Student: The target is a bacterial PIN domain-containing protein: MYLLDTNIYINFYDRYYRKEYFPSFWNVLPNILNKYVVIPDKVISEAVQSPWFNQWIDEHYEGKLLKSTQYVARWGEVLNHVRMCGFYQEKALTSSGGWAEEKIADGWLIAIAKEENYTVVTQEEAVPSLNKDNPSKRAKIPDVCGQLGVRCINMNEFFKEVSLEV

The starting nanobody, numbered sequentially, is: EVQLVESGGGLVQAGGSLRLSCVASGITDELYVMAWYRQPPGNERDWVATIVDDAIFGADSVKGRFTVSRDNAKNTLYLQMNSLEPEDTATYYCWDVLNFIWGQGTLVTVSS

Modelled complex:
Amino acid sequence: MYLLDTNIYINFYDRYYRKEYFPSFWNVLPNILNKYVVIPDKVISEAVQSPWFNQWIDEHYEGKLLKSTQYVARWGEVLNHVRMCGFYQEKALTSSGGWAEEKIADGWLIAIAKEENYTVVTQEEAVPSLNKDNPSKRAKIPDVCGQLGVRCINMNEFFKEVSLEV
Amino acid sequence: EVQLVESGGGLVQAGGSLRLSCVASGITDELYVMAWYRQPPGNERDWVATIVDDAIFGADSVKGRFTVSRDNAKNTLYLQMNSLEPEDTATYYCWDVLNFIWGQGTLVTVSS
């Protein structure tokens, strides 16, 4: 099963696959989501800037949104890892958009994926030359996934994987 | 049912200090994840701090001025606020993340 980050959903409706231009994509998307994707509530709540997309999810996604707070213990472990591993400044947790605010989905995604052995899908790029001598101000999903043993792929790899099984 | 009651708010001059308390009551097995939020008048709520088990994370906007602690024996979360500024004027809420329970809030007013 796969967990898509917030920006993947934004790419669907806002940037690359607008429904009026790509109706074939939107006809196939429900099958992909219902077969391969778990949708955490905190990811959708962070992505909600399109009333149309929210209604579309309600109409086409047959499962319940995953209640992310069921994984709060693992979420705390992810936050402590970021604080203690030496690759990051405290700002990665505590600045605006930092992972320690409970509404920020990034840490929850990794926590859920680690607990359930799911694959994370993101377009985020790893920090070049991540090292302990010059800690990064931002945590990136691919780096933290790698540090915690969570499989992490990009959107193109995701579509290759699910199209081979559809 | 868990209920959260904040206290310790009031009027304070700039540079002053306050200690807020959030007391949990009712049947609780564990206060595992708690947070402090504040809502300035006419604005959206802002994150202040999170506590997850023993780990505490404070927002950069209050770093060095606010300190969070918990007393599990008393089911109480504390927010120690030092070097208060007029911009800290807000209603302060504690939040039980697992149970989705807000307290009723306690008003802090910082006068210049």

Tutor: Every structure here is a model, and every effect on binding is a computational judgment of the predicted interface, not a measurement.

Student: What does Ala55→Leu in the binder's CDR2 do?

Tutor: It ranks far worse. Ala55 only grazes the target's Asn80 and Arg83, and with leucine no reliable binding mode is predicted. There may be too little room for a larger side chain.

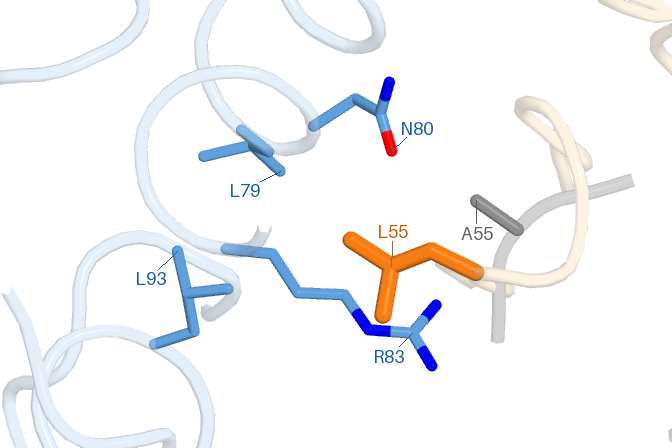
Ala55→Leu near target Asn80 and Arg83, with the old side chain gray, the new one orange and target residues blue. Dashes in these pictures mark polar contacts in a single prediction; the text follows the consensus of the predictions, so the two can differ.

Student: And Tyr32→Lys in CDR1?

Tutor: The ranking hardly moves. Tyr32 rests against the target's Val72, while lysine finds no lasting partner, and binder Leu98 leaves target Thr69. Those contacts appear dispensable.

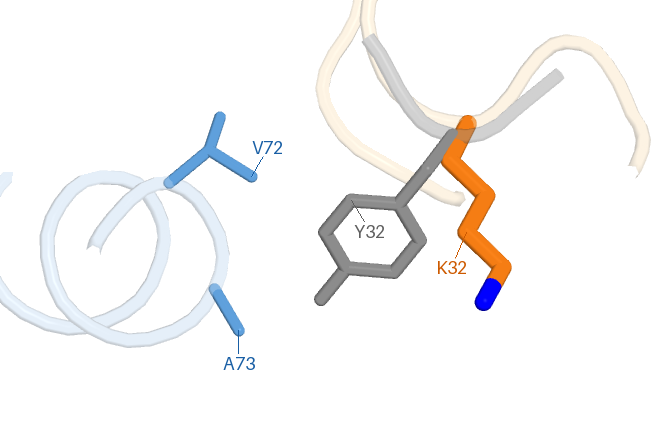
Tyr32→Lys near target Val72 and Ala73.

Student: What about Phe57→Gln in CDR2?

Tutor: That is a large predicted loss. The phenyl ring lies against the target's Leu79, Arg83, Leu93 and Ala100, and with glutamine the placement becomes uncertain. A polar amide probably cannot cover that largely nonpolar patch.

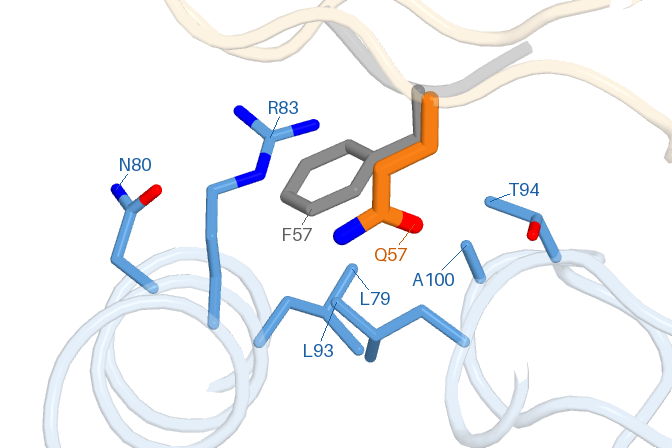
Phe57→Gln laid onto the parent's pose, near target Leu79, Arg83, Leu93 and Ala100.

Student: Next door, Ile56→Lys?

Tutor: It ranks worse. Ile56 hydrogen-bonds through its backbone to target Arg83, and the variant has no dependable pose. Lysine has the same backbone, so the contacts don't explain this, though a positive charge near arginine may be unwelcome.

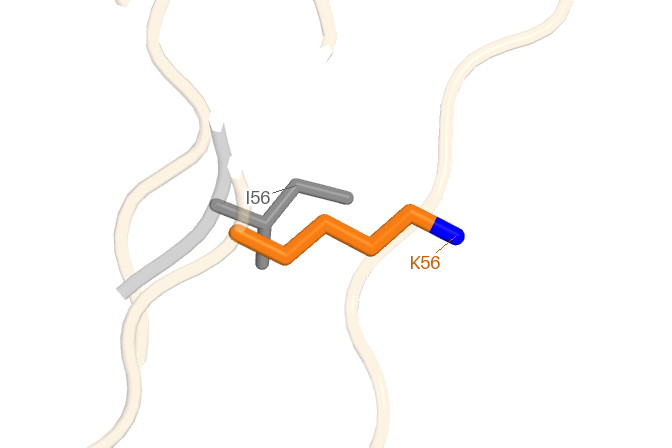
Ile56→Lys laid onto the parent's pose.

Student: Ile56→Trp together with Ala59→Gln?

Tutor: The pair probably hurts, by the prediction. The parent sequence has that bond to Arg83 and a faint contact from Ala59 to target Thr94, while the variant cannot be placed with confidence. Both side chains grow, and either could be responsible.

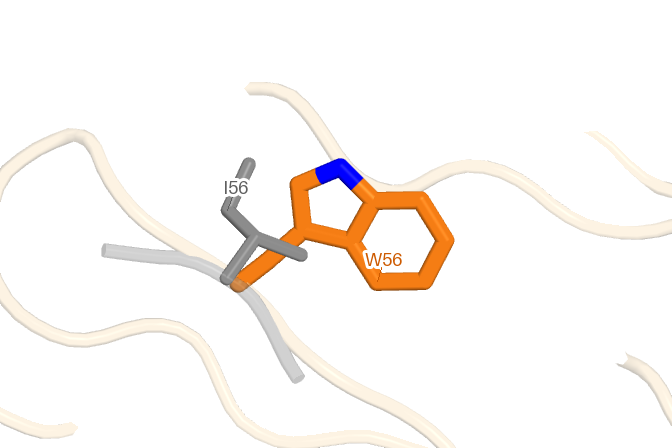
Ile56→Trp laid onto the parent's pose.

Student: How about Phe57→Tyr with Val97→Ile in CDR3?

Tutor: This variant ranks far better and becomes the parent sequence. Tyrosine keeps the ring's contacts and adds a hydrogen bond to the backbone of target Asn80. Val97 only brushes the target's Thr69, whereas Ile97 lies against its Glu102. Binder Asp60 also gains a salt bridge to target Lys91, and binder Phe100 replaces Leu98 against Thr69. Either mutation, or both, could supply the gain.

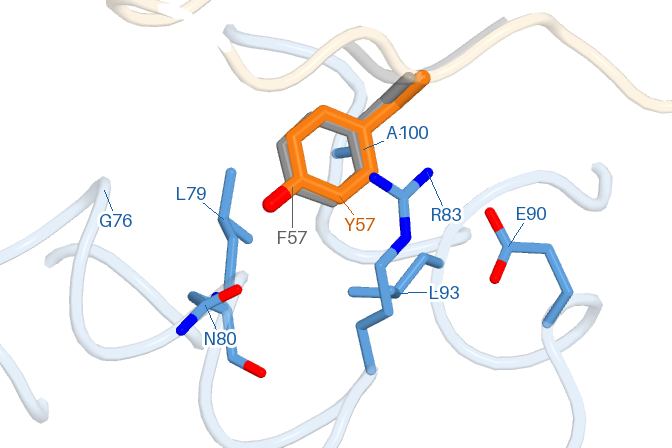
Phe57→Tyr among target Leu79, Asn80, Arg83, Leu93 and Ala100.

Student: Then Tyr57→Leu?

Tutor: It is expected to hurt badly. The ring's packing and the bond to Asn80 give way to an unresolved pose. Leucine is nonpolar too, so the patch seems to need a broad, flat ring as well.

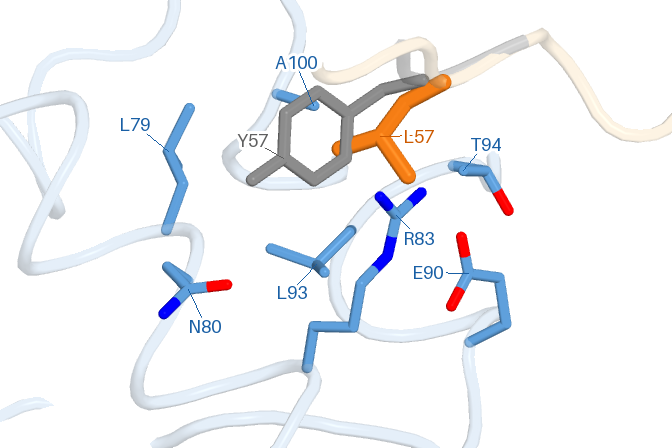
Tyr57→Leu laid onto the parent's pose, near target Leu79, Asn80, Arg83 and Leu93.

Student: Gly58→Leu in CDR2, plus Leu98→Ile in CDR3?

Tutor: Together they are computed to be favorable, and both carry forward. Position 58 still only skims target Thr94, and position 98 still meets target Val72. The new contact is between binder Ile97 and target Trp108, so a subtle repositioning of CDR3 may contribute.

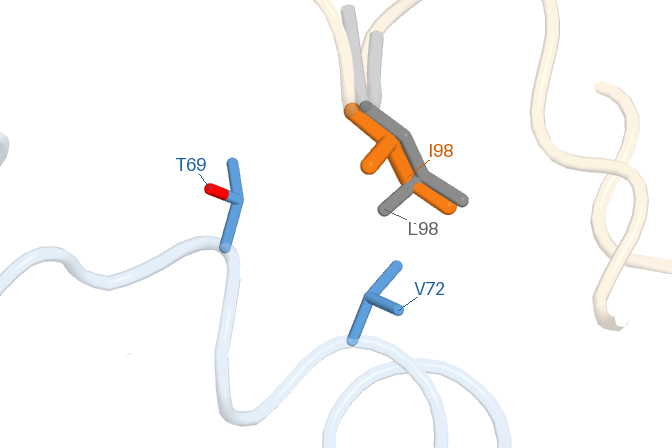
Leu98→Ile near target Thr69 and Val72.

Student: What does Tyr57→Asp do?

Tutor: The prediction is a large loss, with no convincing complex. Aspartate could in principle pair with the target's Arg83, but it is probably too short and polar to replace a ring against Leu79, Leu93 and Ala100.

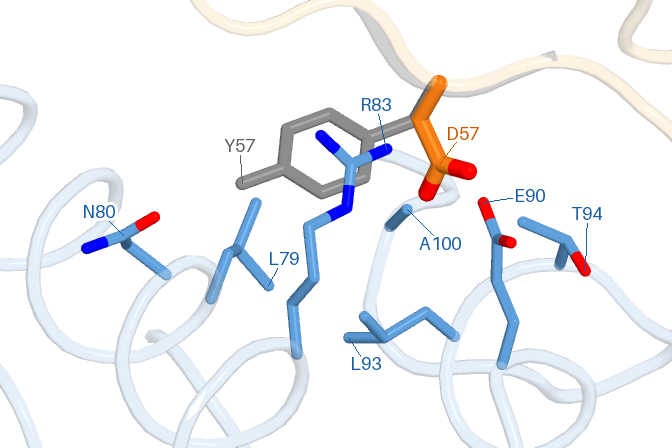
Tyr57→Asp laid onto the parent's pose, near target Leu79, Arg83, Leu93 and Ala100.

Student: Leu31→Ile in CDR1, combined with Tyr57→Leu?

Tutor: This ranks far worse. In the parent sequence Leu31 sits against the target's Val72 and Ala73, and Tyr57 covers its patch, but the variant's placement is unreliable. Tyr57→Leu alone is already a large predicted loss, so this says little about Ile31.

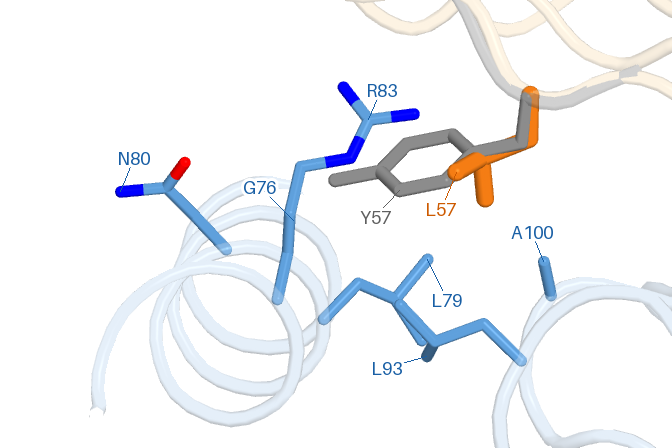
Tyr57→Leu laid onto the parent's pose, near target Leu79, Arg83, Leu93 and Ala100.

Student: And the binder's Phe100→Glu in CDR3?

Tutor: It is a predicted gain, and Glu100 joins the parent sequence. Phenylalanine leans on target Thr69, while glutamate forms a salt bridge with Lys67 in a target loop. Binder Ile97 also reaches target Trp75. These gains apparently outweigh sitting near the target's like-charged Asp41 and losing a salt bridge between binder Lys63 and target Glu90.

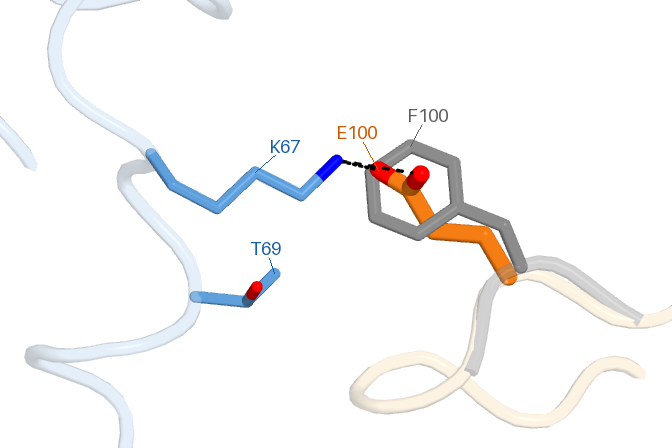
Phe100→Glu near target Lys67 and Thr69.

Student: Val33→Ile in CDR1, with Leu58→Val?

Tutor: That combination is computed to be unfavorable. Position 33 still meets target Val72 and position 58 still grazes target Thr94, so the contacts offer no explanation.

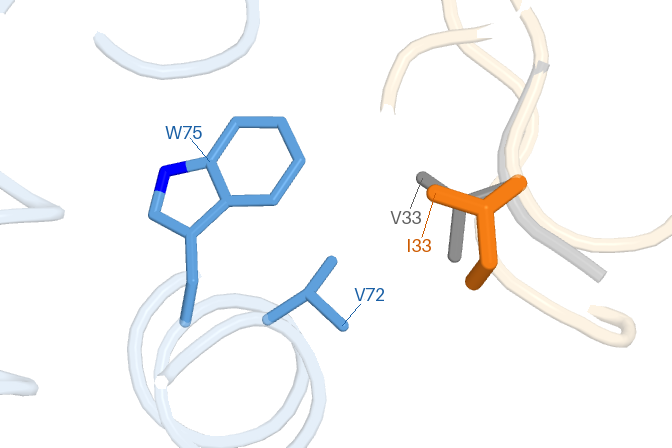
Val33→Ile near target Val72 and Trp75.

Student: Leu58→Ile alone?

Tutor: It ranks about level, so leucine stays. Both isomers make only glancing contact with Thr94, which may be why their branching matters little.

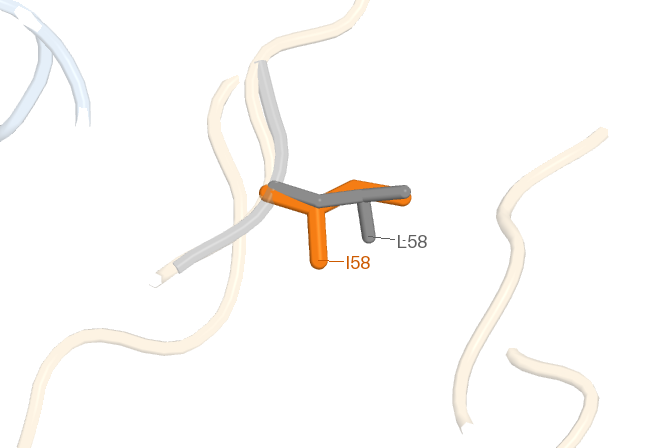
Leu58→Ile in the binder.

Student: What about Val33→Ala and Ile56→Thr?

Tutor: No real change is predicted, and neither is kept. Alanine gives up most of the contact with Val72, while threonine preserves the backbone bond to Arg83. Binder Tyr32 settles against the target's Val72 and Ala73, and binder Val52 against its Gly76, perhaps compensating.

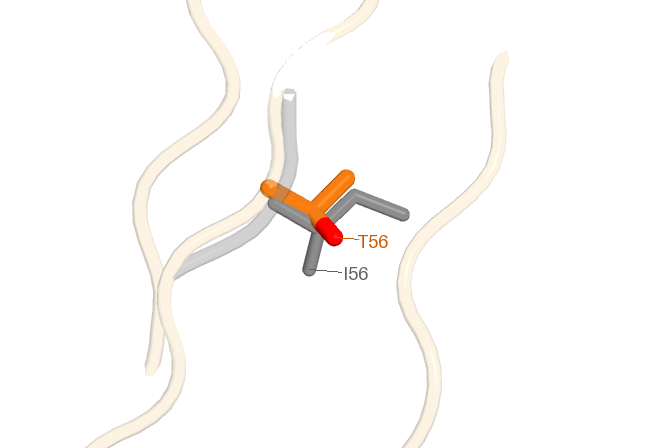
Ile56→Thr in the binder.

Student: Ile98→Arg?

Tutor: This is computed to be neutral, so isoleucine remains. Arginine still lies against Val72, presumably using its hydrocarbon stem, and its backbone hydrogen-bonds to Thr69. Other contacts appear, including the bond from Tyr57 to Asn80, which comes and goes between models. Extra contacts need not improve a ranking.

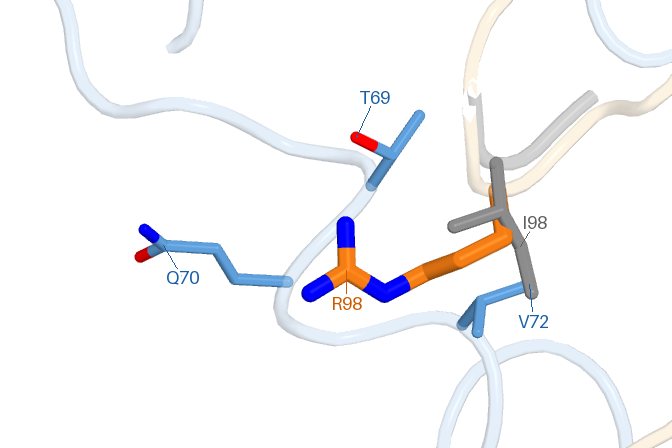
Ile98→Arg near target Thr69, Gln70 and Val72.

Student: Thr50→Ser with Tyr57→Phe, both in CDR2?

Tutor: The pair is expected to hurt. Serine keeps threonine's hydrogen bond to the backbone of target Ala100 but loses its packing on target Trp75. Phenylalanine keeps the ring's contacts but has no hydroxyl. The missing methyl, the missing hydroxyl or both could matter.

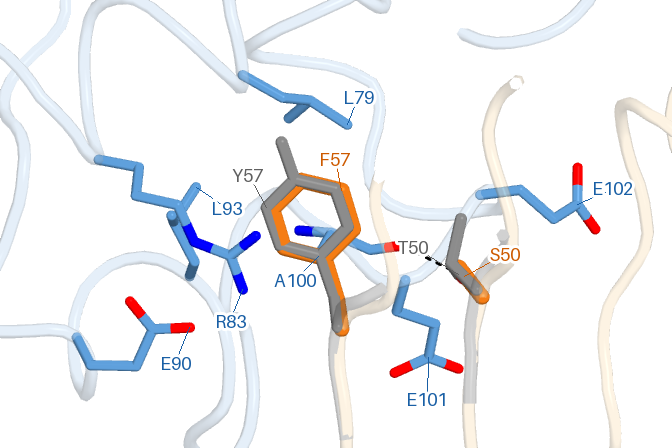
Tyr57→Phe and Thr50→Ser near target Leu79, Arg83, Leu93 and Ala100.

Student: And Ala59→Ser with Glu100→Leu?

Tutor: It ranks worse. Position 59 remains marginal to Thr94, while Leu100 loses the salt bridge to Lys67 and finds no stable replacement. Binder Trp95 also stops packing on target Glu102. The lost charge is the likelier cause, given the predicted gain from Phe100→Glu alone.

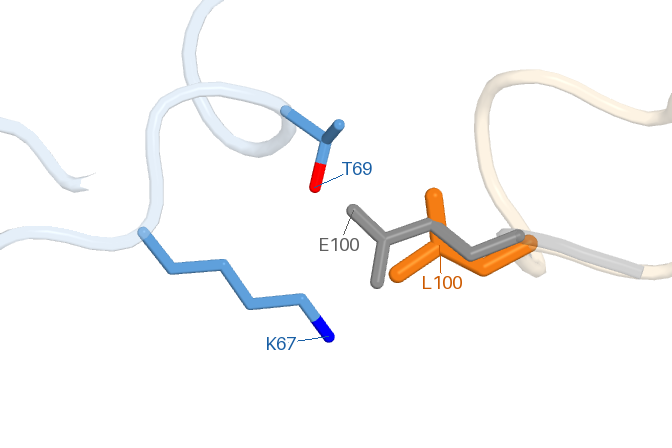
Glu100→Leu near target Lys67 and Thr69.

Student: Which design comes out best overall?

Tutor: The one carrying Phe57→Tyr, Gly58→Leu, Val97→Ile, Leu98→Ile and Phe100→Glu. It ranks far better than the start, with a confidently predicted interface.

Its sequence is: EVQLVESGGGLVQAGGSLRLSCVASGITDELYVMAWYRQPPGNERDWVATIVDDAIYLADSVKGRFTVSRDNAKNTLYLQMNSLEPEDTATYYCWDIINEIWGQGTLVTVSS

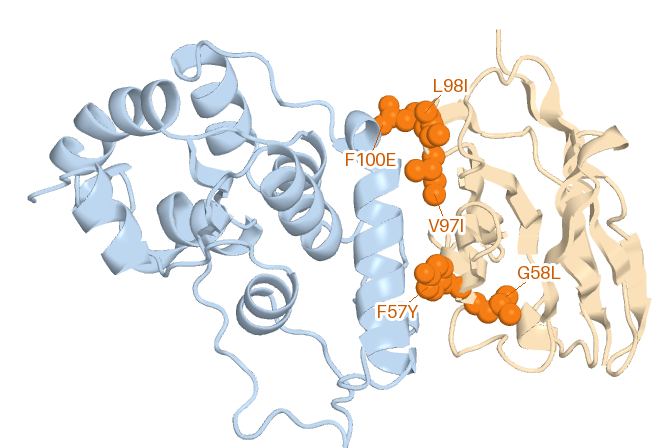
The final complex, with the target pale blue, the binder pale orange and side chains that differ from the start as orange spheres.

Student: So what does this target want from a binder?

Tutor: Above all, the predictions favor an aromatic ring at binder position 57, against the target's Leu79, Arg83, Leu93 and Ala100. Tyrosine appears in the best design, while glutamine, leucine and aspartate bring large predicted losses. They also favor an acidic side chain at binder position 100, facing target Lys67.

The best model has nonpolar binder residues along the target's helices: Ile97 against Trp75 and Trp108, Val52 against Trp75, and Leu31, Val33 and Ile98 against Val72. Binder Thr50 both packs and hydrogen-bonds. In the framework, Trp47 covers the target's Thr94, Ala100 and Glu101, and Asp60 bonds to its Lys91 and Thr94, though neither framework position is varied here.

Binder positions 32 and 98 tolerate a long, basic side chain, and position 58 accepts leucine or isoleucine. The predictions argue against leucine at 55, lysine at 56 and, most consistently, removing the ring at 57.